User: The target is a BON domain-containing protein from Planctomycetia, possibly just one domain of it.

Target sequence: MKSTSSHQLTTLSRKASMKADSRNEITRAAREVLSASSVRELRFLRVDGNTSHLELTGRVGSYYHKQLAQETIRQVARGMQMVNRVQVTA

Starting minibinder sequence: SKELEAVLRFLRSPEGQRVLRMFEEQIRNGAITSDDQADDFKGNAYAMALDEAGLPVDWSPPELSEEQRRTMEAALREVARERGGLLAALLN

Computed backbone of the complex, before any changes:
Amino acid sequence: MKSTSSHQLTTLSRKASMKADSRNEITRAAREVLSASSVRELRFLRVDGNTSHLELTGRVGSYYHKQLAQETIRQVARGMQMVNRVQVTA
Amino acid sequence: SKELEAVLRFLRSPEGQRVLRMFEEQIRNGAITSDDQADDFKGNAYAMALDEAGLPVDWSPPELSEEQRRTMEAALREVARERGGLLAALLN
């Protein structure tokens, strides 16, 4: 599909334009924003950055908190792709 | 289809409604301004709906196939009709 290929190409192009110092800064900012959150469930989530994306991991009790974590770090992600692997557990 | 049913059930649920309200607020505040950001939400919500229904889900980057996109957009259109609001802007 053209839109699928375009999305993948946009992701790869964004990755290729990022410098290592910028990725490290973004990862640090994402960790800080989560650890400073007024929402307790976000404070213990982990963020790892690599050459292609930010990856969120940890556990929360609802899909709301899973999405909230992603939207919280979006403000500092500067367009980096995010992979949300936060587990929703009762 | 079972996917459409799962997406409608999630979007109508209390948790789904909380997720929708978060997205609407971010559109209103200008935090979400691009088609890529809106597509990201659609993919995430679709995956959440499948996960809630016990259907197979892939949490990798949320790229929807054309059929999955049509399913998600149909569900959003139905829910937007029921409640109104900014969610209708996602559909066109």

Reply: All the structures and binding effects here are model predictions, so experiments might show something different.

User: In the binder, Q26 on helix 2 rests against target E71, and M48 on helix 3 lies against target Y63 and Q67. What's the verdict on Q26->F/M48->Q?

Reply: Unfavourable, with much weaker predicted binding. The variant has no reliable placement on the target. Bulk at 26 or the loss of a hydrophobic contact at 48 could be responsible, but the two edits can't be separated here.

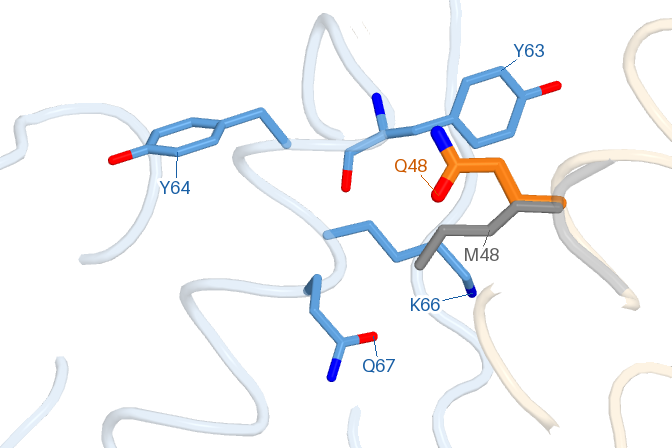
Binder edit M48->Q, with the old side chain in gray, the new one in orange, and target Y63, Y64, K66 and Q67 in blue. Throughout, dashed lines are the polar contacts of just the one model drawn; only those that persist from model to model count as bonds in the text.

User: Q26->N/E66->W shortens that same neighbour of target E71 and replaces a helix 4 glutamate with no stable target contact. How should this variant rank against the parent sequence?

Reply: Far below it in predicted binding, and no clear bound arrangement emerges. Asparagine may be too short to reach target E71, though the added tryptophan could also do harm.

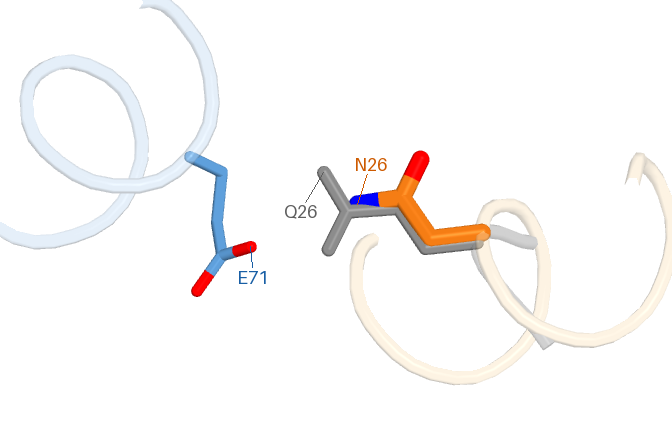
Binder edit Q26->N beside target E71.

User: Binder W59 sits in a loop and leans on target K66. Say we engineer in W59->I. Gain, loss, or no real change?

Reply: A large predicted loss, leaving the binder's position uncertain. A tryptophan ring offers a broad surface to a lysine side chain, and this particular parent sequence may depend on that support.

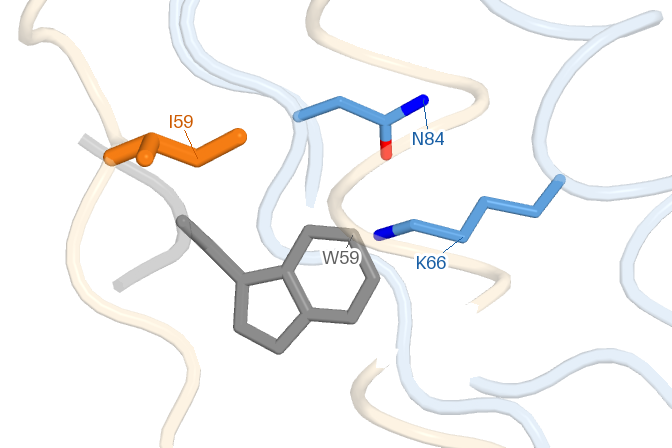
Binder edit W59->I with target K66 and N84.

User: D40, on binder helix 3, forms a salt bridge with target R74 but also sits near the like charge of target E71. What's the verdict on D40->Y?

Reply: Unfavourable: binding is predicted to weaken, and the variant finds no dependable docking position. Tyrosine removes both the attraction and the repulsion, so the salt bridge seems to be worth more than the nearby negative charge costs.

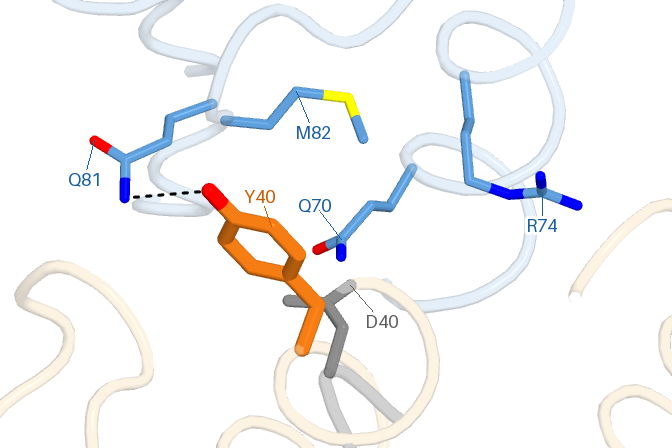
Binder edit D40->Y with target Q70, R74, Q81 and M82.

User: E66->L changes only the binder's helix 4 glutamate, which has no lasting contact with the target. Where does this variant rank?

Reply: Level with the parent sequence in predicted binding. Leucine makes no lasting contact either, so the added hydrophobic surface probably has nothing to work on. The edit isn't kept.

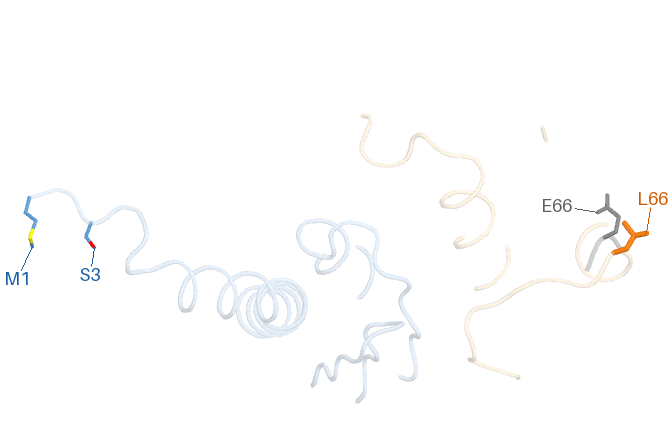
Binder edit E66->L with target M1 and S3.

User: R18, on binder helix 2, lies against target Y64. Say we put in R18->M. Gain, loss, or no real change?

Reply: Loss, and a large one, in the predictions. No trustworthy complex forms. Methionine keeps a long, flexible chain but drops the positive charge, which suggests that a charged tip matters beside this aromatic ring.

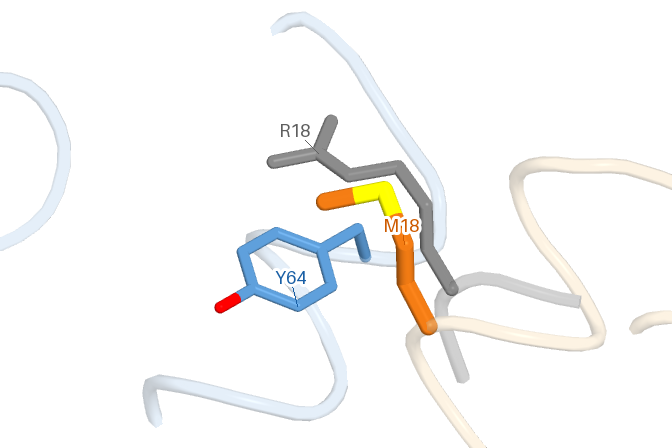
Binder edit R18->M beside target Y64.

User: Binder L64 is a loop residue without a regular partner on the target. What's the verdict on L64->E?

Reply: Unfavourable, with weaker computed binding. The glutamate has no regular partner either, while binder F41 picks up contacts with target Q67 and E71. The contacts don't explain the decline.

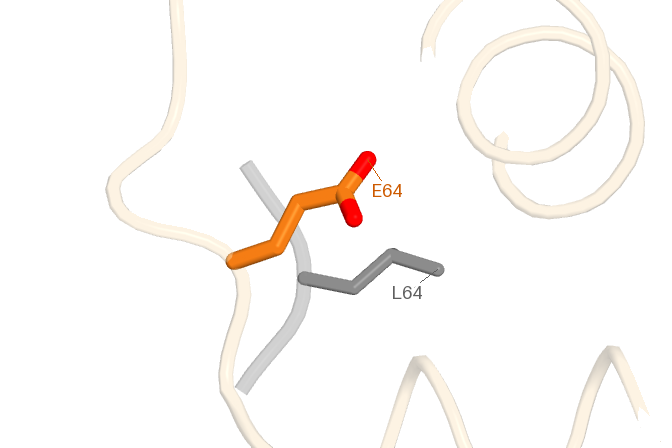
Binder edit L64->E, with no target residue near enough to draw.

User: F10 on binder helix 1 touches target Y63. E15 on helix 2 touches target S62 and hydrogen-bonds to the backbone of target Y64. How should F10->L/E15->I rank against the parent sequence?

Reply: Far below it, with no well-defined binding mode predicted. Leucine gives up an aromatic contact, and an isoleucine side chain can't accept a hydrogen bond. Either loss, or both, could account for the result.

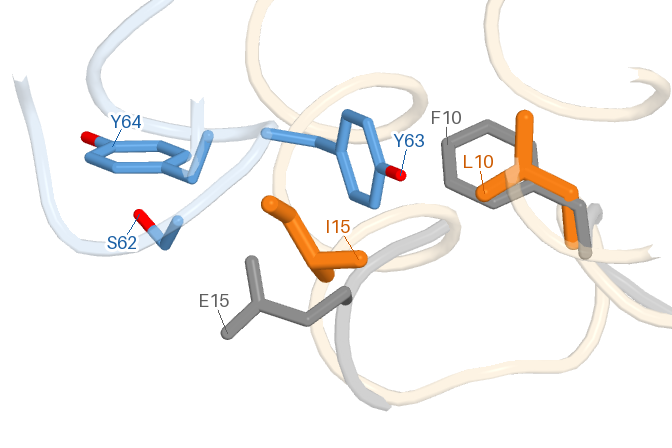
Binder edits F10->L/E15->I with target S62, Y63 and Y64.

User: N44 on binder helix 3 only grazes target Q67 and Q70, and binder P61, in a loop, rests on target V83. Is N44->S/P61->N a gain, a loss, or no real change?

Reply: A large predicted loss, and the variant can't be placed with any certainty. Replacing proline may loosen the loop, or serine may fit poorly at 44. This pair doesn't show which matters.

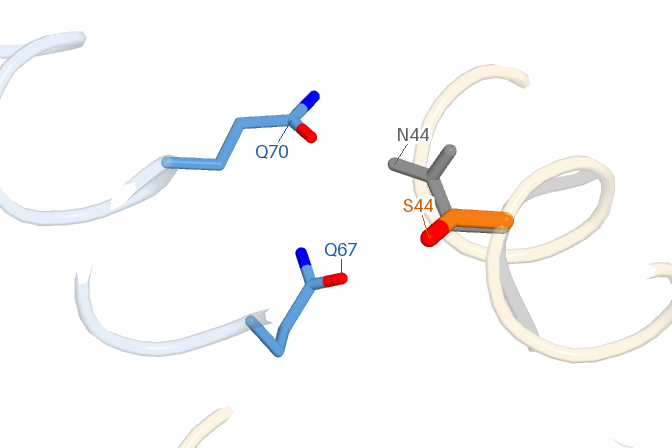
Binder edit N44->S with target Q67 and Q70.

User: Back to binder R18, alongside target Y64. What's the verdict on R18->K?

Reply: Neutral. Predicted binding is about the same. Lysine still lies against target Y64, and binder E15 gains a hydrogen bond to target S62. Set beside the methionine result, this points to positive charge as the useful feature. The parent sequence keeps R18.

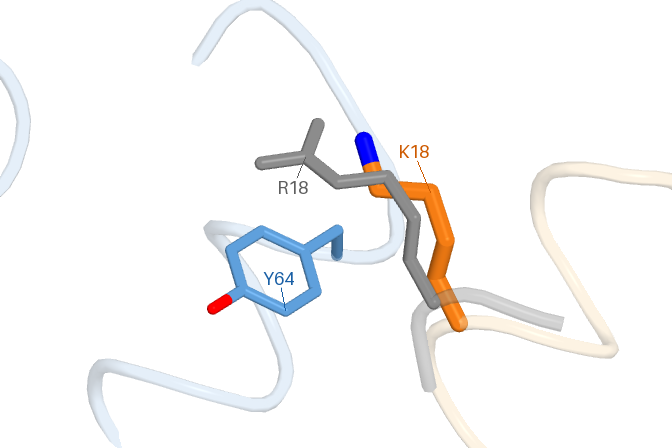
Binder edit R18->K beside target Y64.

User: N44->Q adds a methylene to the binder residue that brushes target Q67 and Q70. How does that variant rank?

Reply: Far below the parent sequence, with no reliable bound structure predicted. The amide chemistry is unchanged, so side-chain length or geometry may be critical here, although such light contacts don't explain so large an effect.

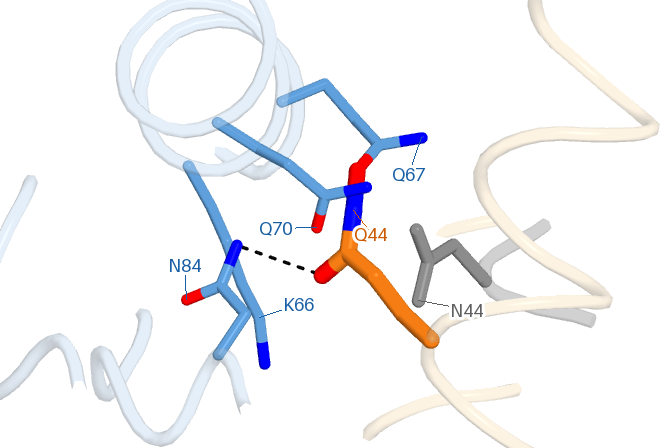
Binder edit N44->Q with target K66, Q67, Q70 and N84.

User: M22, on binder helix 2, nestles among target Y64, Q67, L68 and E71. Say we make M22->L. Gain, loss, or no real change?

Reply: A predicted gain. Leucine touches target Q67, L68 and E71, though not Y64 in this variant. It is hydrophobic like methionine but less flexible, so it may settle against the target helix at a lower cost. M22->L joins the parent sequence.

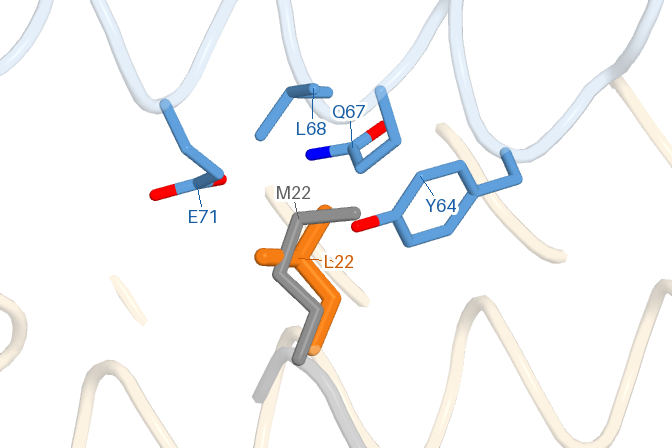
Binder edit M22->L with target Y64, Q67, L68 and E71.

User: In this parent sequence, binder E15 touches target S62 and hydrogen-bonds to the backbone of target Y63 and Y64. What's the verdict on E15->D?

Reply: Favourable: modelled binding improves. Aspartate keeps those interactions and also presses against target Y63. Backbone NH groups at the start of a helix are good partners for a carboxylate, and the shorter side chain probably caps the target helix more snugly. E15->D is carried forward.

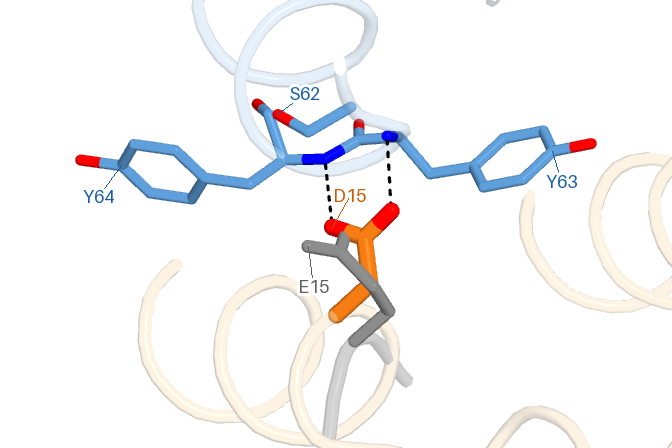
Binder edit E15->D with target S62, Y63 and Y64.

User: With L22 and D15 in place, binder R18 still lies against target Y64. How should R18->K rank now?

Reply: Level with the parent sequence in the predictions. Lysine holds the contact with target Y64, again appearing to stand in for arginine. Target E71 loses its contact with binder L22 and its hydrogen bond with binder Q26, at no evident cost. The edit isn't adopted here.

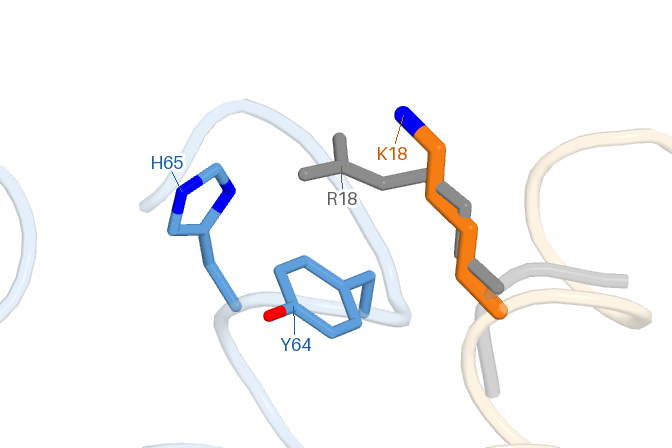
Binder edit R18->K with target Y64 and H65.

User: Binder D15 touches target S62 and Y63 and bonds to the backbone of Y63 and Y64. Say we engineer in D15->Y. Gain, loss, or no real change?

Reply: A large loss of predicted binding, with no convincing fit to the target. Tyrosine lacks the carboxylate that appears to cap the target helix, and its ring may be too big for the space.

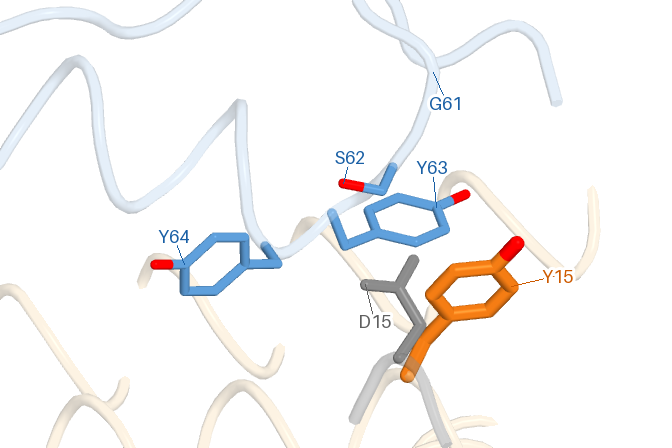
Binder edit D15->Y with target G61, S62, Y63 and Y64.

User: In its loop, binder P61 currently touches target Q81 and V83. What's the verdict on P61->L?

Reply: Neutral. Binding is expected to stay about the same, even though leucine makes no persistent target contact. The proline's contacts therefore seem dispensable in this parent sequence, which cautions against blaming P61->N alone for the earlier paired result. P61 stays.

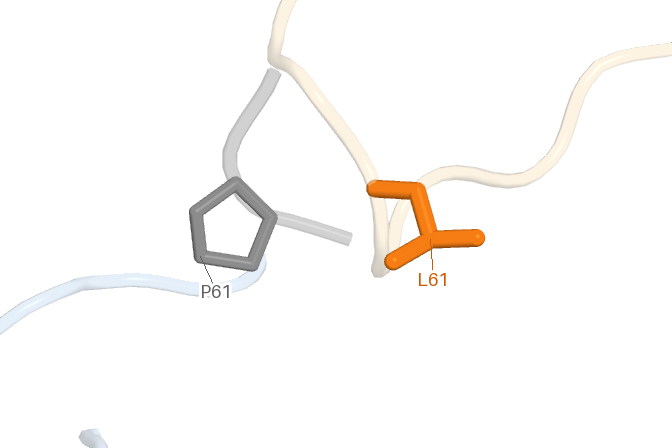
Binder edit P61->L, with no target residue within drawing range.

User: Binder Q26 now both touches target E71 and hydrogen-bonds to it. Where does Q26->A rank against the parent sequence?

Reply: Far below it in computed binding. Alanine doesn't engage the target, and the binder shifts. Binder N44 gains a hydrogen bond to target Q67, but binder D15 loses its hold on target S62 and the backbone of Y63 and Y64. Glutamine may help set the binder's orientation. Its hydrogen bond alone is an unlikely explanation, since the latest R18->K variant loses that without harm.

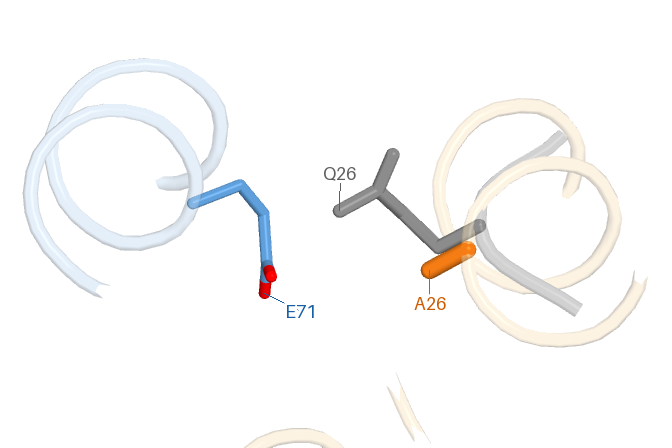
Binder edit Q26->A beside target E71.

User: R18->K/F41->Y changes the binder's neighbour of target Y64 and a helix 3 phenylalanine with no stable target contact. Gain, loss, or no real change?

Reply: A predicted gain. K18 stays against target Y64, while Y41 touches and hydrogen-bonds to both target E71 and R74. Binder V19 trades target Y64 for Q67, which binder F23 also reaches, and target E71 loses its contact with binder L22 and its hydrogen bond with binder Q26.

Because R18->K alone is neutral on this parent sequence, F41->Y is the likely source of the gain, though the edits could cooperate. Its hydroxyl plausibly gives the ring a way to engage two charged side chains. Both edits are carried forward.

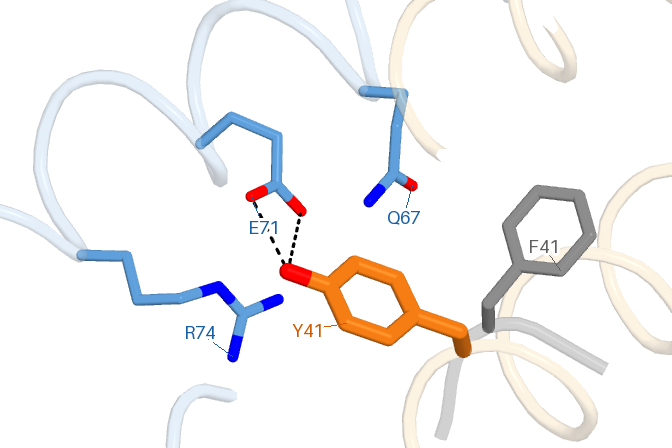
Binder edit F41->Y with target Q67, E71 and R74.

User: E52, on binder helix 3, touches target Y63 and hydrogen-bonds to it through the binder's backbone. Binder W59 still leans on target K66. What's the verdict on E52->A/W59->I?

Reply: Neutral, with predicted binding essentially unchanged. A52 keeps both interactions with target Y63, consistent with a bond that needs no side chain, and I59 touches target R85 instead of K66. W59->I alone is very damaging in the starting sequence, so either the accumulated edits make tryptophan less necessary or E52->A compensates. Neither edit is kept.

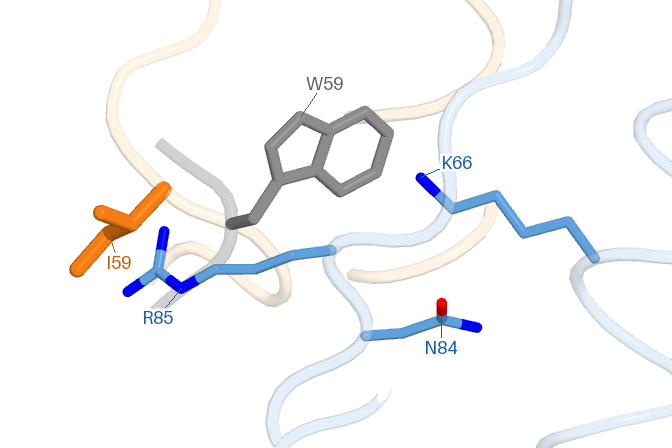
Binder edit W59->I with target K66, N84 and R85.

User: Which design is best overall?

Reply: The one carrying E15->D/R18->K/M22->L/F41->Y. It is predicted to bind far better than the starting sequence, and its interface is modelled with confidence.

Its sequence is: SKELEAVLRFLRSPDGQKVLRLFEEQIRNGAITSDDQADDYKGNAYAMALDEAGLPVDWSPPELSEEQRRTMEAALREVARERGGLLAALLN

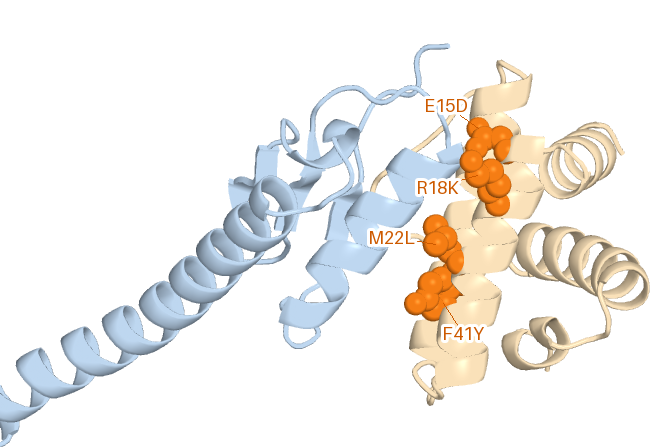
The whole final complex, with the target in pale blue, the binder in pale orange, and the side chains that differ from the start as orange spheres.

User: What does this target want from a binder?

Reply: The predictions favour a binder that covers the target helix from Y63 to R74. At the start of that helix, they prefer a short carboxylate, binder D15, bonded to the backbone, and a positive side chain at binder position 18, arginine or lysine, beside target Y64. Binder F10, V19, M48, D51 and E52 surround target Y63, with hydrogen bonds from D51 and the backbone of E52.

Further along, they favour leucine at binder position 22 against target Y64, Q67 and L68, tyrosine at 41 bridging target E71 and R74, and aspartate at 40 paired with target R74. The binder's loop contacts, W59 with target K66 and P61 with target V83, look more negotiable in the improved designs.

They argue against a bulky residue at binder position 15, removing the charge at 18 or 40, and replacing Q26 or N44. Sparse contact is no guarantee that a binder position is free to change: E66->L is tolerated, but L64->E weakens predicted binding and N44->Q weakens it greatly.